How does a small protein grip a helical surface rich in leucine, alanine and proline, where few side chains offer a hydrogen bond? It has to cover nonpolar patches while accommodating exposed backbone and the occasional charge. The target here is a Rap1a immunity protein domain-containing protein from Sphingopyxis, and the minibinder has 93 residues. All structures and binding outcomes below are computed, and none is measured.

Target: MAPGDMSVATFLARANNIMRLGPLAAATPEAYQLKNEVIATAKRYKARIDAQRSAGRPTTSCPPETGSLTPEEWLAHLNSYPARIRSKLSLYAAFDALMKKRYPCPS

Starting binder: MKKNVAGAELTEEEVNHIVELWKKHKKLFLKVLLGTEKSPSDEGDEGYAILVDFLRAVDDPLAKELADRVDKEYKKMSDEEKEKYAEDFAKEQ

Computed backbone of the complex, before any changes:
Amino acid sequence: MAPGDMSVATFLARANNIMRLGPLAAATPEAYQLKNEVIATAKRYKARIDAQRSAGRPTTSCPPETGSLTPEEWLAHLNSYPARIRSKLSLYAAFDALMKKRYPCPS
Amino acid sequence: MKKNVAGAELTEEEVNHIVELWKKHKKLFLKVLLGTEKSPSDEGDEGYAILVDFLRAVDDPLAKELADRVDKEYKKMSDEEKEKYAEDFAKEQ
Repeated sequence: MAPGDMSVATFLARANNIMRLGPLAAATPEAYQLKNEVIATAKRYKARIDAQRSAGRPTTSCPPETGSLTPEEWLAHLNSYPARIRSKLSLYAAFDALMKKRYPCPS
Repeated sequence: MKKNVAGAELTEEEVNHIVELWKKHKKLFLKVLLGTEKSPSDEGDEGYAILVDFLRAVDDPLAKELADRVDKEYKKMSDEEKEKYAEDFAKEQ
């Protein structure tokens, strides 16, 4: 599975399970994999923005250089999708949609 | 009586301390687990870094000692031992 191809449904289920099990679940490969999915998704998005700029094309969103995403905002966005959509929506697509919403490019 | 946490043998009191810190600092735990910032404890694709990152971020002397102990003991484990640990954790749940 490529980074960011995990479904929103799978991501939320794994995150919720870690929170249910408690802090010792953070010392497992599953927790590490979940963190890495978030980092790799953000990295993939940035690589796409950089490629658009290098090609001389308008970017699909306009993030600041030092922008950060709170976990509350991230989870609220993911939970905003209907459950039927979550199983078919990749983490990358959800992240990209959030970046378009949060950082629209000026007209 | 001791519990194996990522290769480190922790007493019941030490485990309870971690649980209590987690209850008080759940937002920090979520930031460490789900944030986009790279794990400072990550030296590769190793599976223990999230707990270590949390314990180091809480600013508690015992938590810092426990983080160092977990980090040290996990790094001693072979890939096979790490996989066994993860399987055993899942079965206990």

Each design mutates the running best, initially the starting binder.

## Design 1

What follows from D to V at loop position 42?

Prediction: Affinity holds steady, and the mutation is dropped. Valine still lies against target Y32 but cannot hydrogen-bond to it as aspartate does. Binder I50 also reaches that ring now, perhaps compensating.

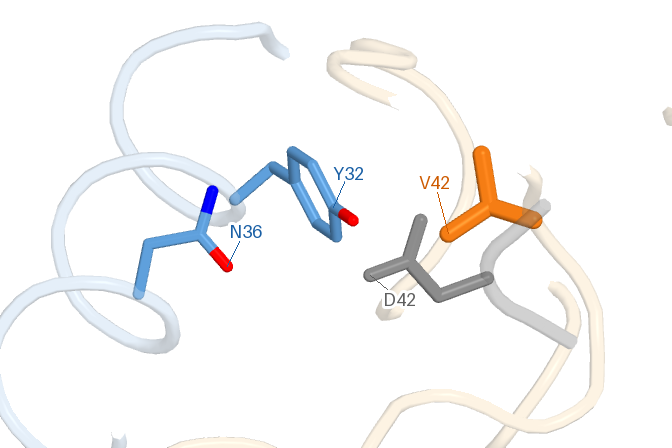
D to V at position 42 near target Y32 and N36, with the old side chain gray, the new one orange and target residues blue. Here and below, any dashes link polar atoms that lie close in one sampled model; the description keeps to bonds found in a majority of the models.

## Design 2

Does V to I at position 19, in helix 1, matter?

Prediction: Affinity barely moves, so valine stays. The extra carbon finds no partner beyond target P23, and binder L51 loses its backbone hydrogen bond to target A26.

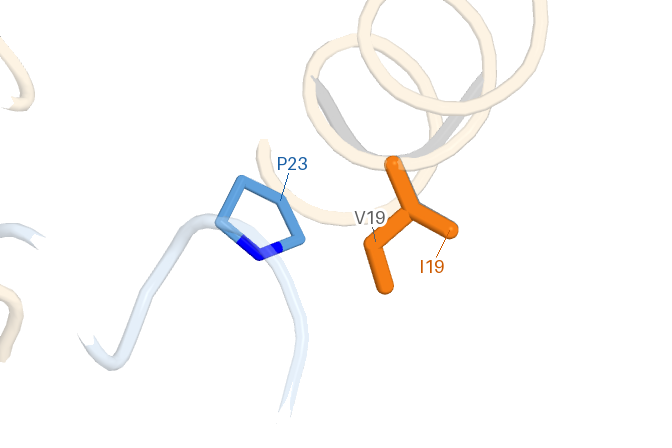
V to I at position 19 beside target P23.

## Design 3

What about E to Y at loop position 37, G to L at loop position 47 and A to L at position 86 in helix 5?

Prediction: Affinity falls, and none is kept. Binder L47 rests on target T28 and P29 but lacks glycine's backbone hydrogen bond to T28. The bond from binder L51 to target A26 also goes, while positions 37 and 86 keep their partners. Added bulk may be pushing the backbones apart.

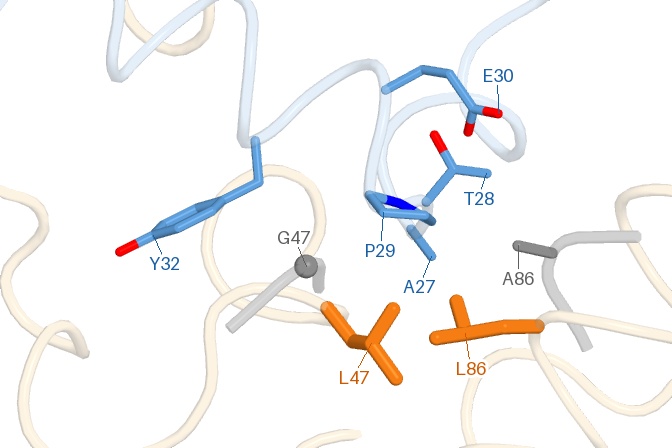
G to L at position 47 and A to L at position 86 near target T28, P29 and Y32.

## Design 4

How do E to V at position 46 and A to G at position 49, both in a loop, combine with F to L at position 89 in helix 5?

Prediction: Affinity falls, leaving the running best unchanged. Phenylalanine spans target L24, A25 and T28, whereas leucine reaches only T28. Binder G49 lets go of target Y32, and V46 remains peripheral. Reduced nonpolar coverage is a plausible cause.

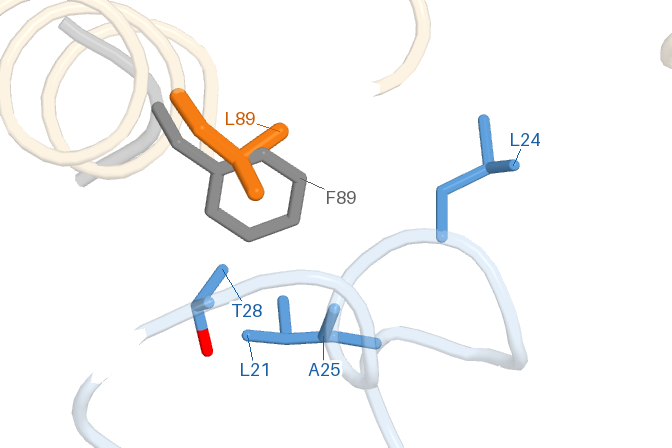
F to L at position 89 near target L21, L24, A25 and T28.

## Design 5

What does Y to H at loop position 48 do?

Prediction: Affinity rises, making this the running best. Both rings merely graze target A26 and A27, so the contacts leave the gain unexplained.

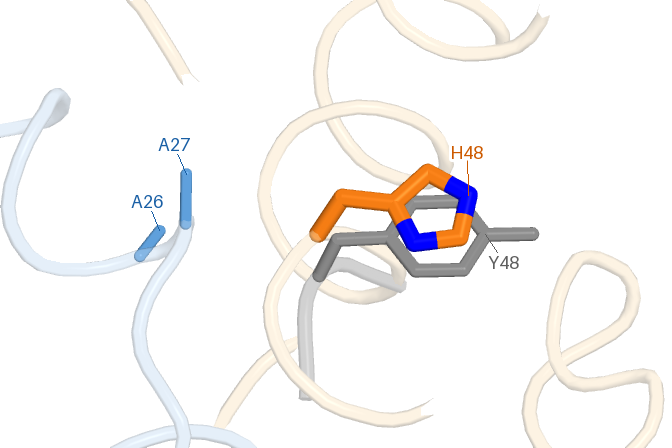
Y to H at position 48 near target A26 and A27.

## Design 6

What comes of V to Y at position 19 in helix 1, with E to G at loop position 46?

Prediction: Affinity rises, and both mutations carry forward. Tyrosine covers target L24 as well as P23, a reach that valine and isoleucine lack. Position 46 hardly meets target Y32 either way, though glycine could ease the loop's turn, so neither mutation earns sole credit.

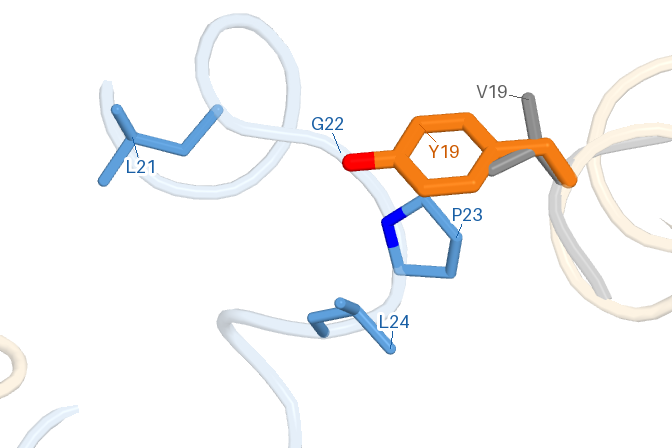
V to Y at position 19 beside target P23 and L24.

## Design 7

Does V to A at position 32, in helix 2, make a difference?

Prediction: Affinity is essentially level, and valine remains. This position hydrogen-bonds to target K35 through its backbone, which alanine does too. Binder W22 and F29 lose touch with target M19 and I18, respectively, at no evident cost.

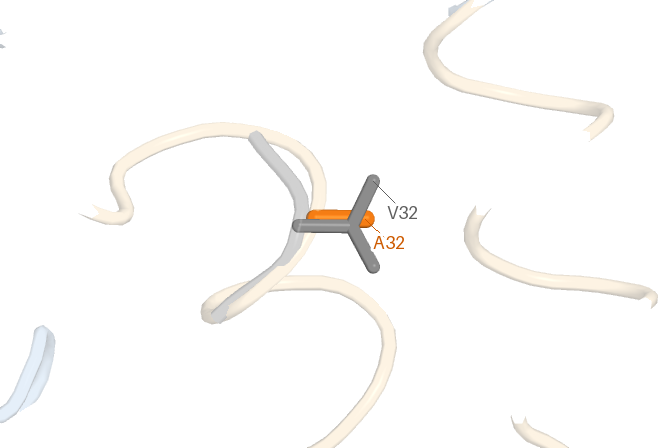
V to A at position 32, with no target residue near enough to draw.

## Design 8

What happens with L to D at position 33 in helix 2, G to N at loop position 35 and Y to A at position 85 in helix 5?

Prediction: Affinity falls sharply, and all three are discarded. The binder shifts, taking position 33 from target I18 and A31 toward G67 and S68. Binder N35 meets target T66 in place of glycine's backbone bond to K35, and A85 has no steady partner. The cost of burying a carboxylate could explain the move.

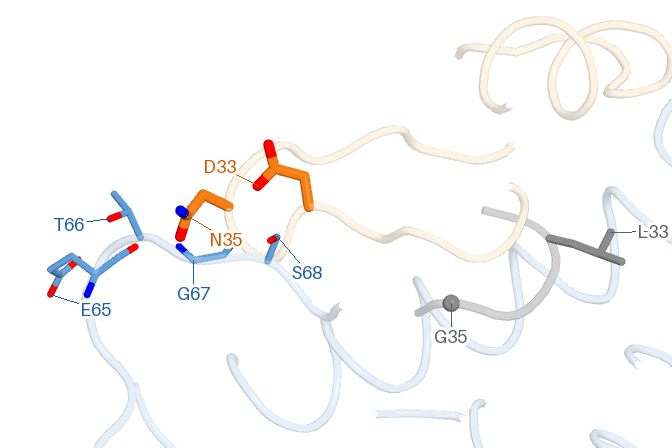
G to N at position 35 and L to D at position 33 near target T66, G67 and S68, with the earlier binder superimposed on the new pose.

## Design 9

How does the binder take L to H at position 30 and L to F at position 33, both in helix 2, plus G to R at loop position 47?

Prediction: Affinity falls, so the running best stands. Binder F33 adds target A15, M19 and L34 to leucine's partners, but W22 and F29 lose target M19. Binder H30 puts a polar ring against target M19 and P71, while R47 trades the backbone bond to target T28 for contact with P29 and Y32. Crowding or buried polarity may outweigh the new packing.

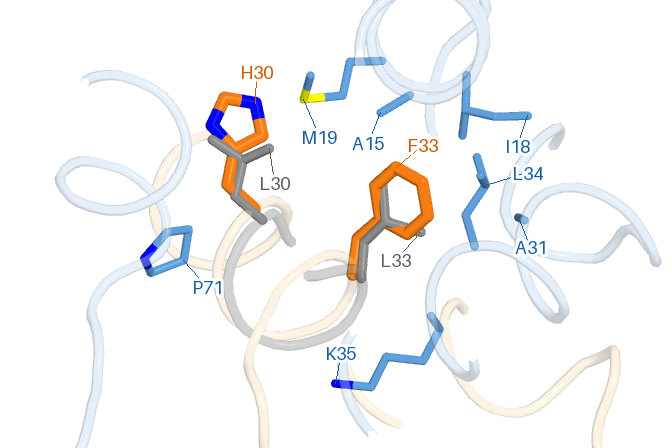
L to F at position 33 and L to H at position 30 near target I18, M19, A31 and P71.

## Design 10

What is the effect of K to P at loop position 38?

Prediction: Affinity stays about the same, and lysine is retained. Either residue only brushes target I39, suggesting a tolerant edge position.

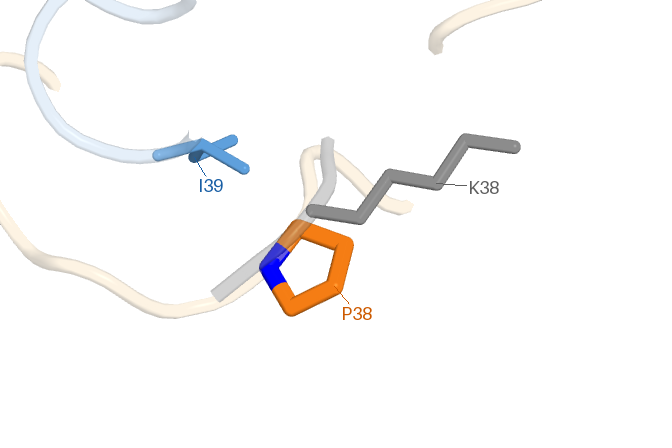
K to P at position 38 near target I39.

## Design 11

What about W to H at position 22 in helix 1, with E to Y at position 37 and G to V at position 46 in the loop?

Prediction: Affinity falls, and the set is dropped. Tryptophan covers target M19, G22 and P23, but the smaller, more polar histidine keeps only P23. Binder Y37 loses the backbone bond to target K35, while V46 gains contact with target Y32. Either loss could contribute.

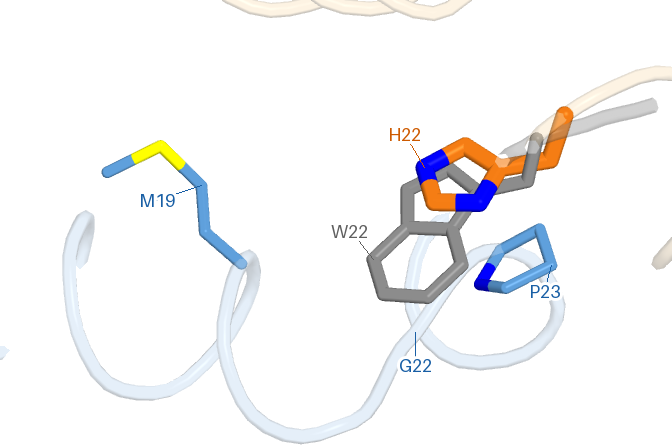
W to H at position 22 near target M19, G22 and P23.

## Design 12

What results from W to Y at position 22 in helix 1, A to L at loop position 49 and I to P at position 50 in helix 3?

Prediction: Affinity rises, giving a new running best. Binder L49 settles on target A27 and T28, where alanine has no steady contact. P50 keeps isoleucine's target partners, A26, A31 and K35, and adds Y32, although Y22 touches only target P23. Target K35 exchanges its bond to binder V32 for a backbone bond to H48 and a salt bridge with D53. Proline's rigidity may help organize this region.

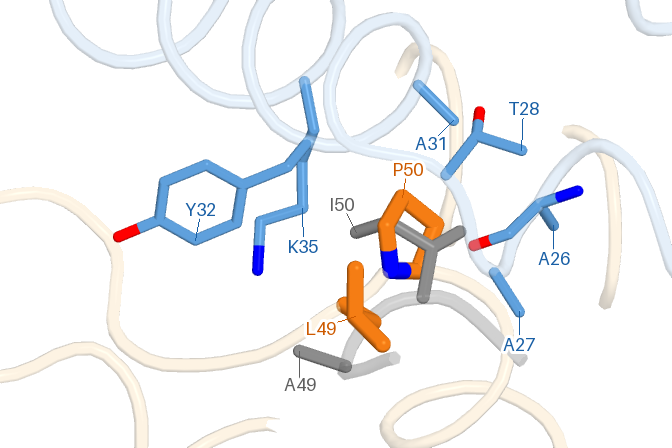
I to P at position 50 and A to L at position 49 near target A27, T28, Y32 and K35.

## Design 13

How about A to T at loop position 6, L to K at position 34 in helix 2 and Y to E at position 74 in helix 4?

Prediction: Affinity falls steeply, and none carries forward. Binder K34 takes leucine's place against target F11 and L75 and also meets A15, probably a costly setting for a charge. Binder T6 gains target A27, while E74 loses a faint contact with target P29.

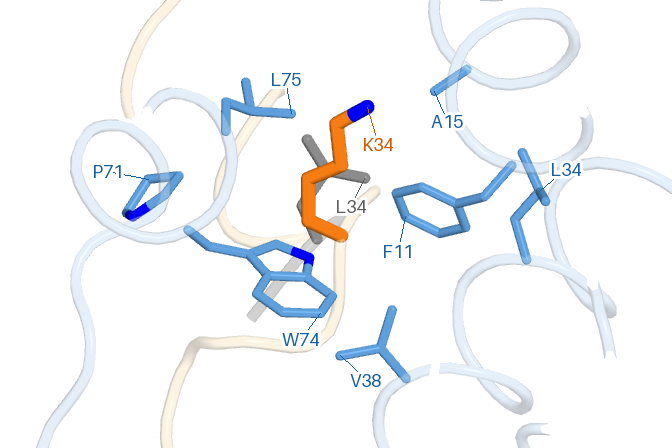
L to K at position 34 near target F11, A15 and L75.

## Design 14

What does Y to W at position 22, in helix 1, do alone?

Prediction: Affinity hardly changes, so tyrosine stays. Tryptophan adds target G22 to P23 without clear benefit. This suggests that design 12 owes its predicted gain mainly to position 49, position 50 or both.

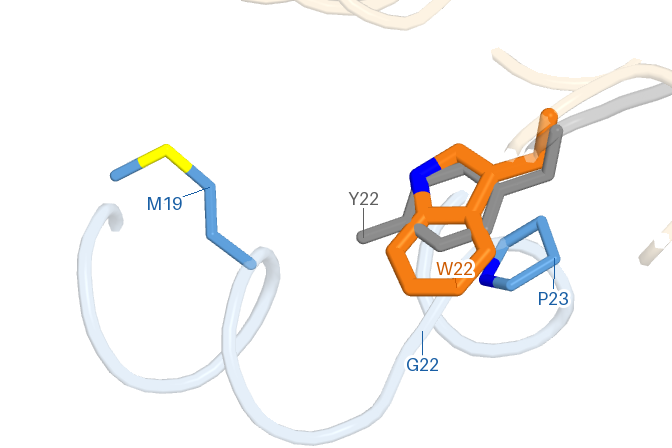
Y to W at position 22 near target M19, G22 and P23.

## Design 15

What follows from Y to F at position 22 in helix 1, E to Y at loop position 37 and Y to F at position 85 in helix 5?

Prediction: Affinity falls a long way, and the running best remains. Binder F22 adds target M19 and G22, and F85 adds target A27. Binder Y37 drifts clear of the target, and L49 loses target T28. These modest changes do not explain so large a drop.

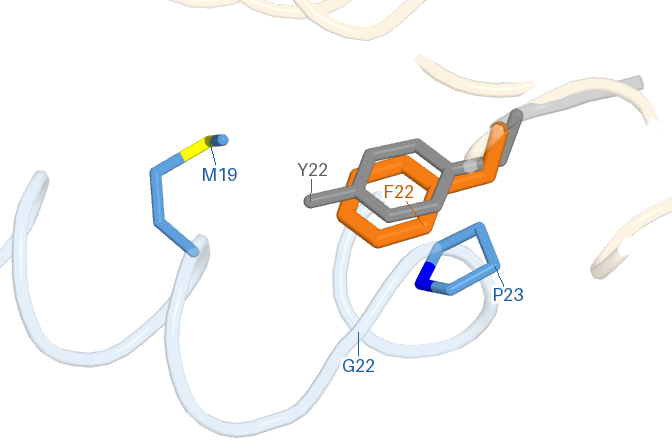
Y to F at position 22 near target M19, G22 and P23.

## Design 16

How do L to F at position 34 in helix 2, T to D at loop position 36 and L to I at loop position 49 fare?

Prediction: Affinity falls, and all are set aside. Binder F34 gains target A15, M19 and L34 but leaves L75. D36 abandons target V38 and F95 to hydrogen-bond with the L69 backbone, and I49 loses target T28. Target K35 also parts from binder H48 and D53, which may add to the cost.

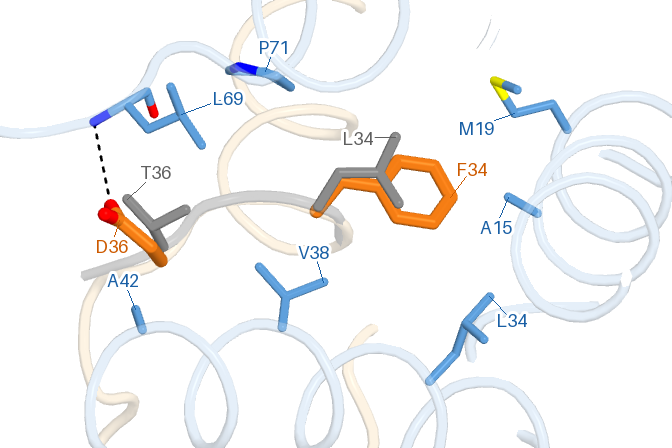
L to F at position 34 and T to D at position 36 near target A15, M19, V38 and L69.

## Design 17

What happens with V to K at position 15 and Y to A at position 19, both in helix 1, plus F to Y at position 89 in helix 5?

Prediction: Affinity falls heavily, and the mutations are dropped. Binder A19, Y89 and K3 all lose target L24, and A19 scarcely reaches P23. Binder K15 moves against L24 and Y85 bonds to the target A27 backbone, but these seem poor substitutes for aromatic cover.

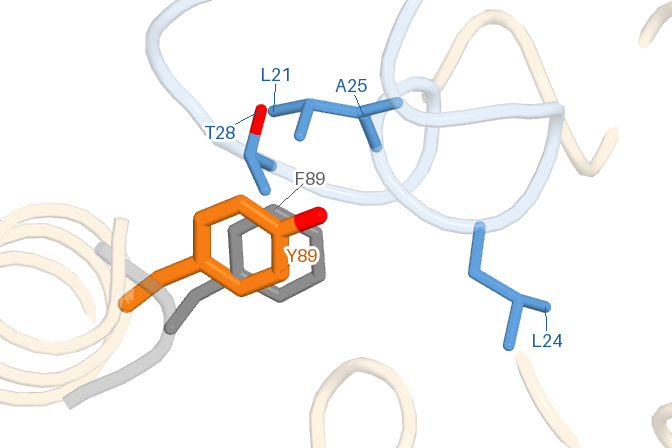
F to Y at position 89 near target L21, L24, A25 and T28.

## What the target wants

The overall best is design 12, whose predicted affinity is far above the starting binder's. It carries Y19, Y22, G46, H48, L49 and P50.

Final binder: MKKNVAGAELTEEEVNHIYELYKKHKKLFLKVLLGTEKSPSDEGDGGHLPLVDFLRAVDDPLAKELADRVDKEYKKMSDEEKEKYAEDFAKEQ

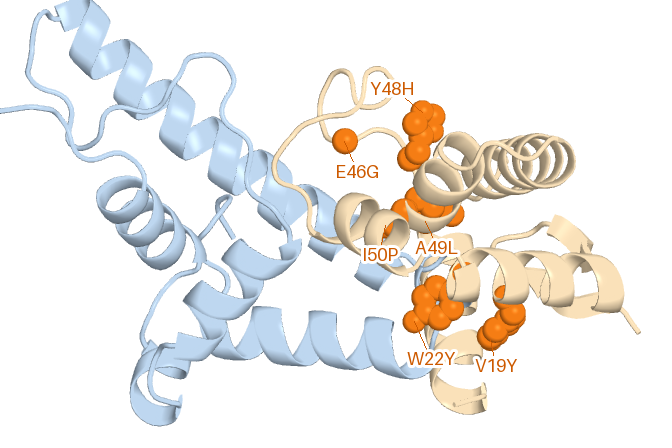
The final complex, with the target pale blue, the binder pale orange and side chains that differ from the start as orange spheres.

The predictions favor aromatic cover over target P23 and L24, with binder Y19 spanning both, Y or W at position 22 on P23, and F89 on L24. They favor leucines at binder positions 30, 33 and 34 against target M19, I18, F11 and L75, with T36 on target V38 and F95. Binder L49, P50 and L51 suit the target surface from A26 to Y32, while the H48 backbone and the D42 and D53 carboxylates satisfy target K35.

The predictions disfavor charges or larger rings at binder positions 33 and 34, bulk at 47, tyrosine at 37 and loss of cover on target L24. These warnings come from combined mutations, so individual blame remains uncertain.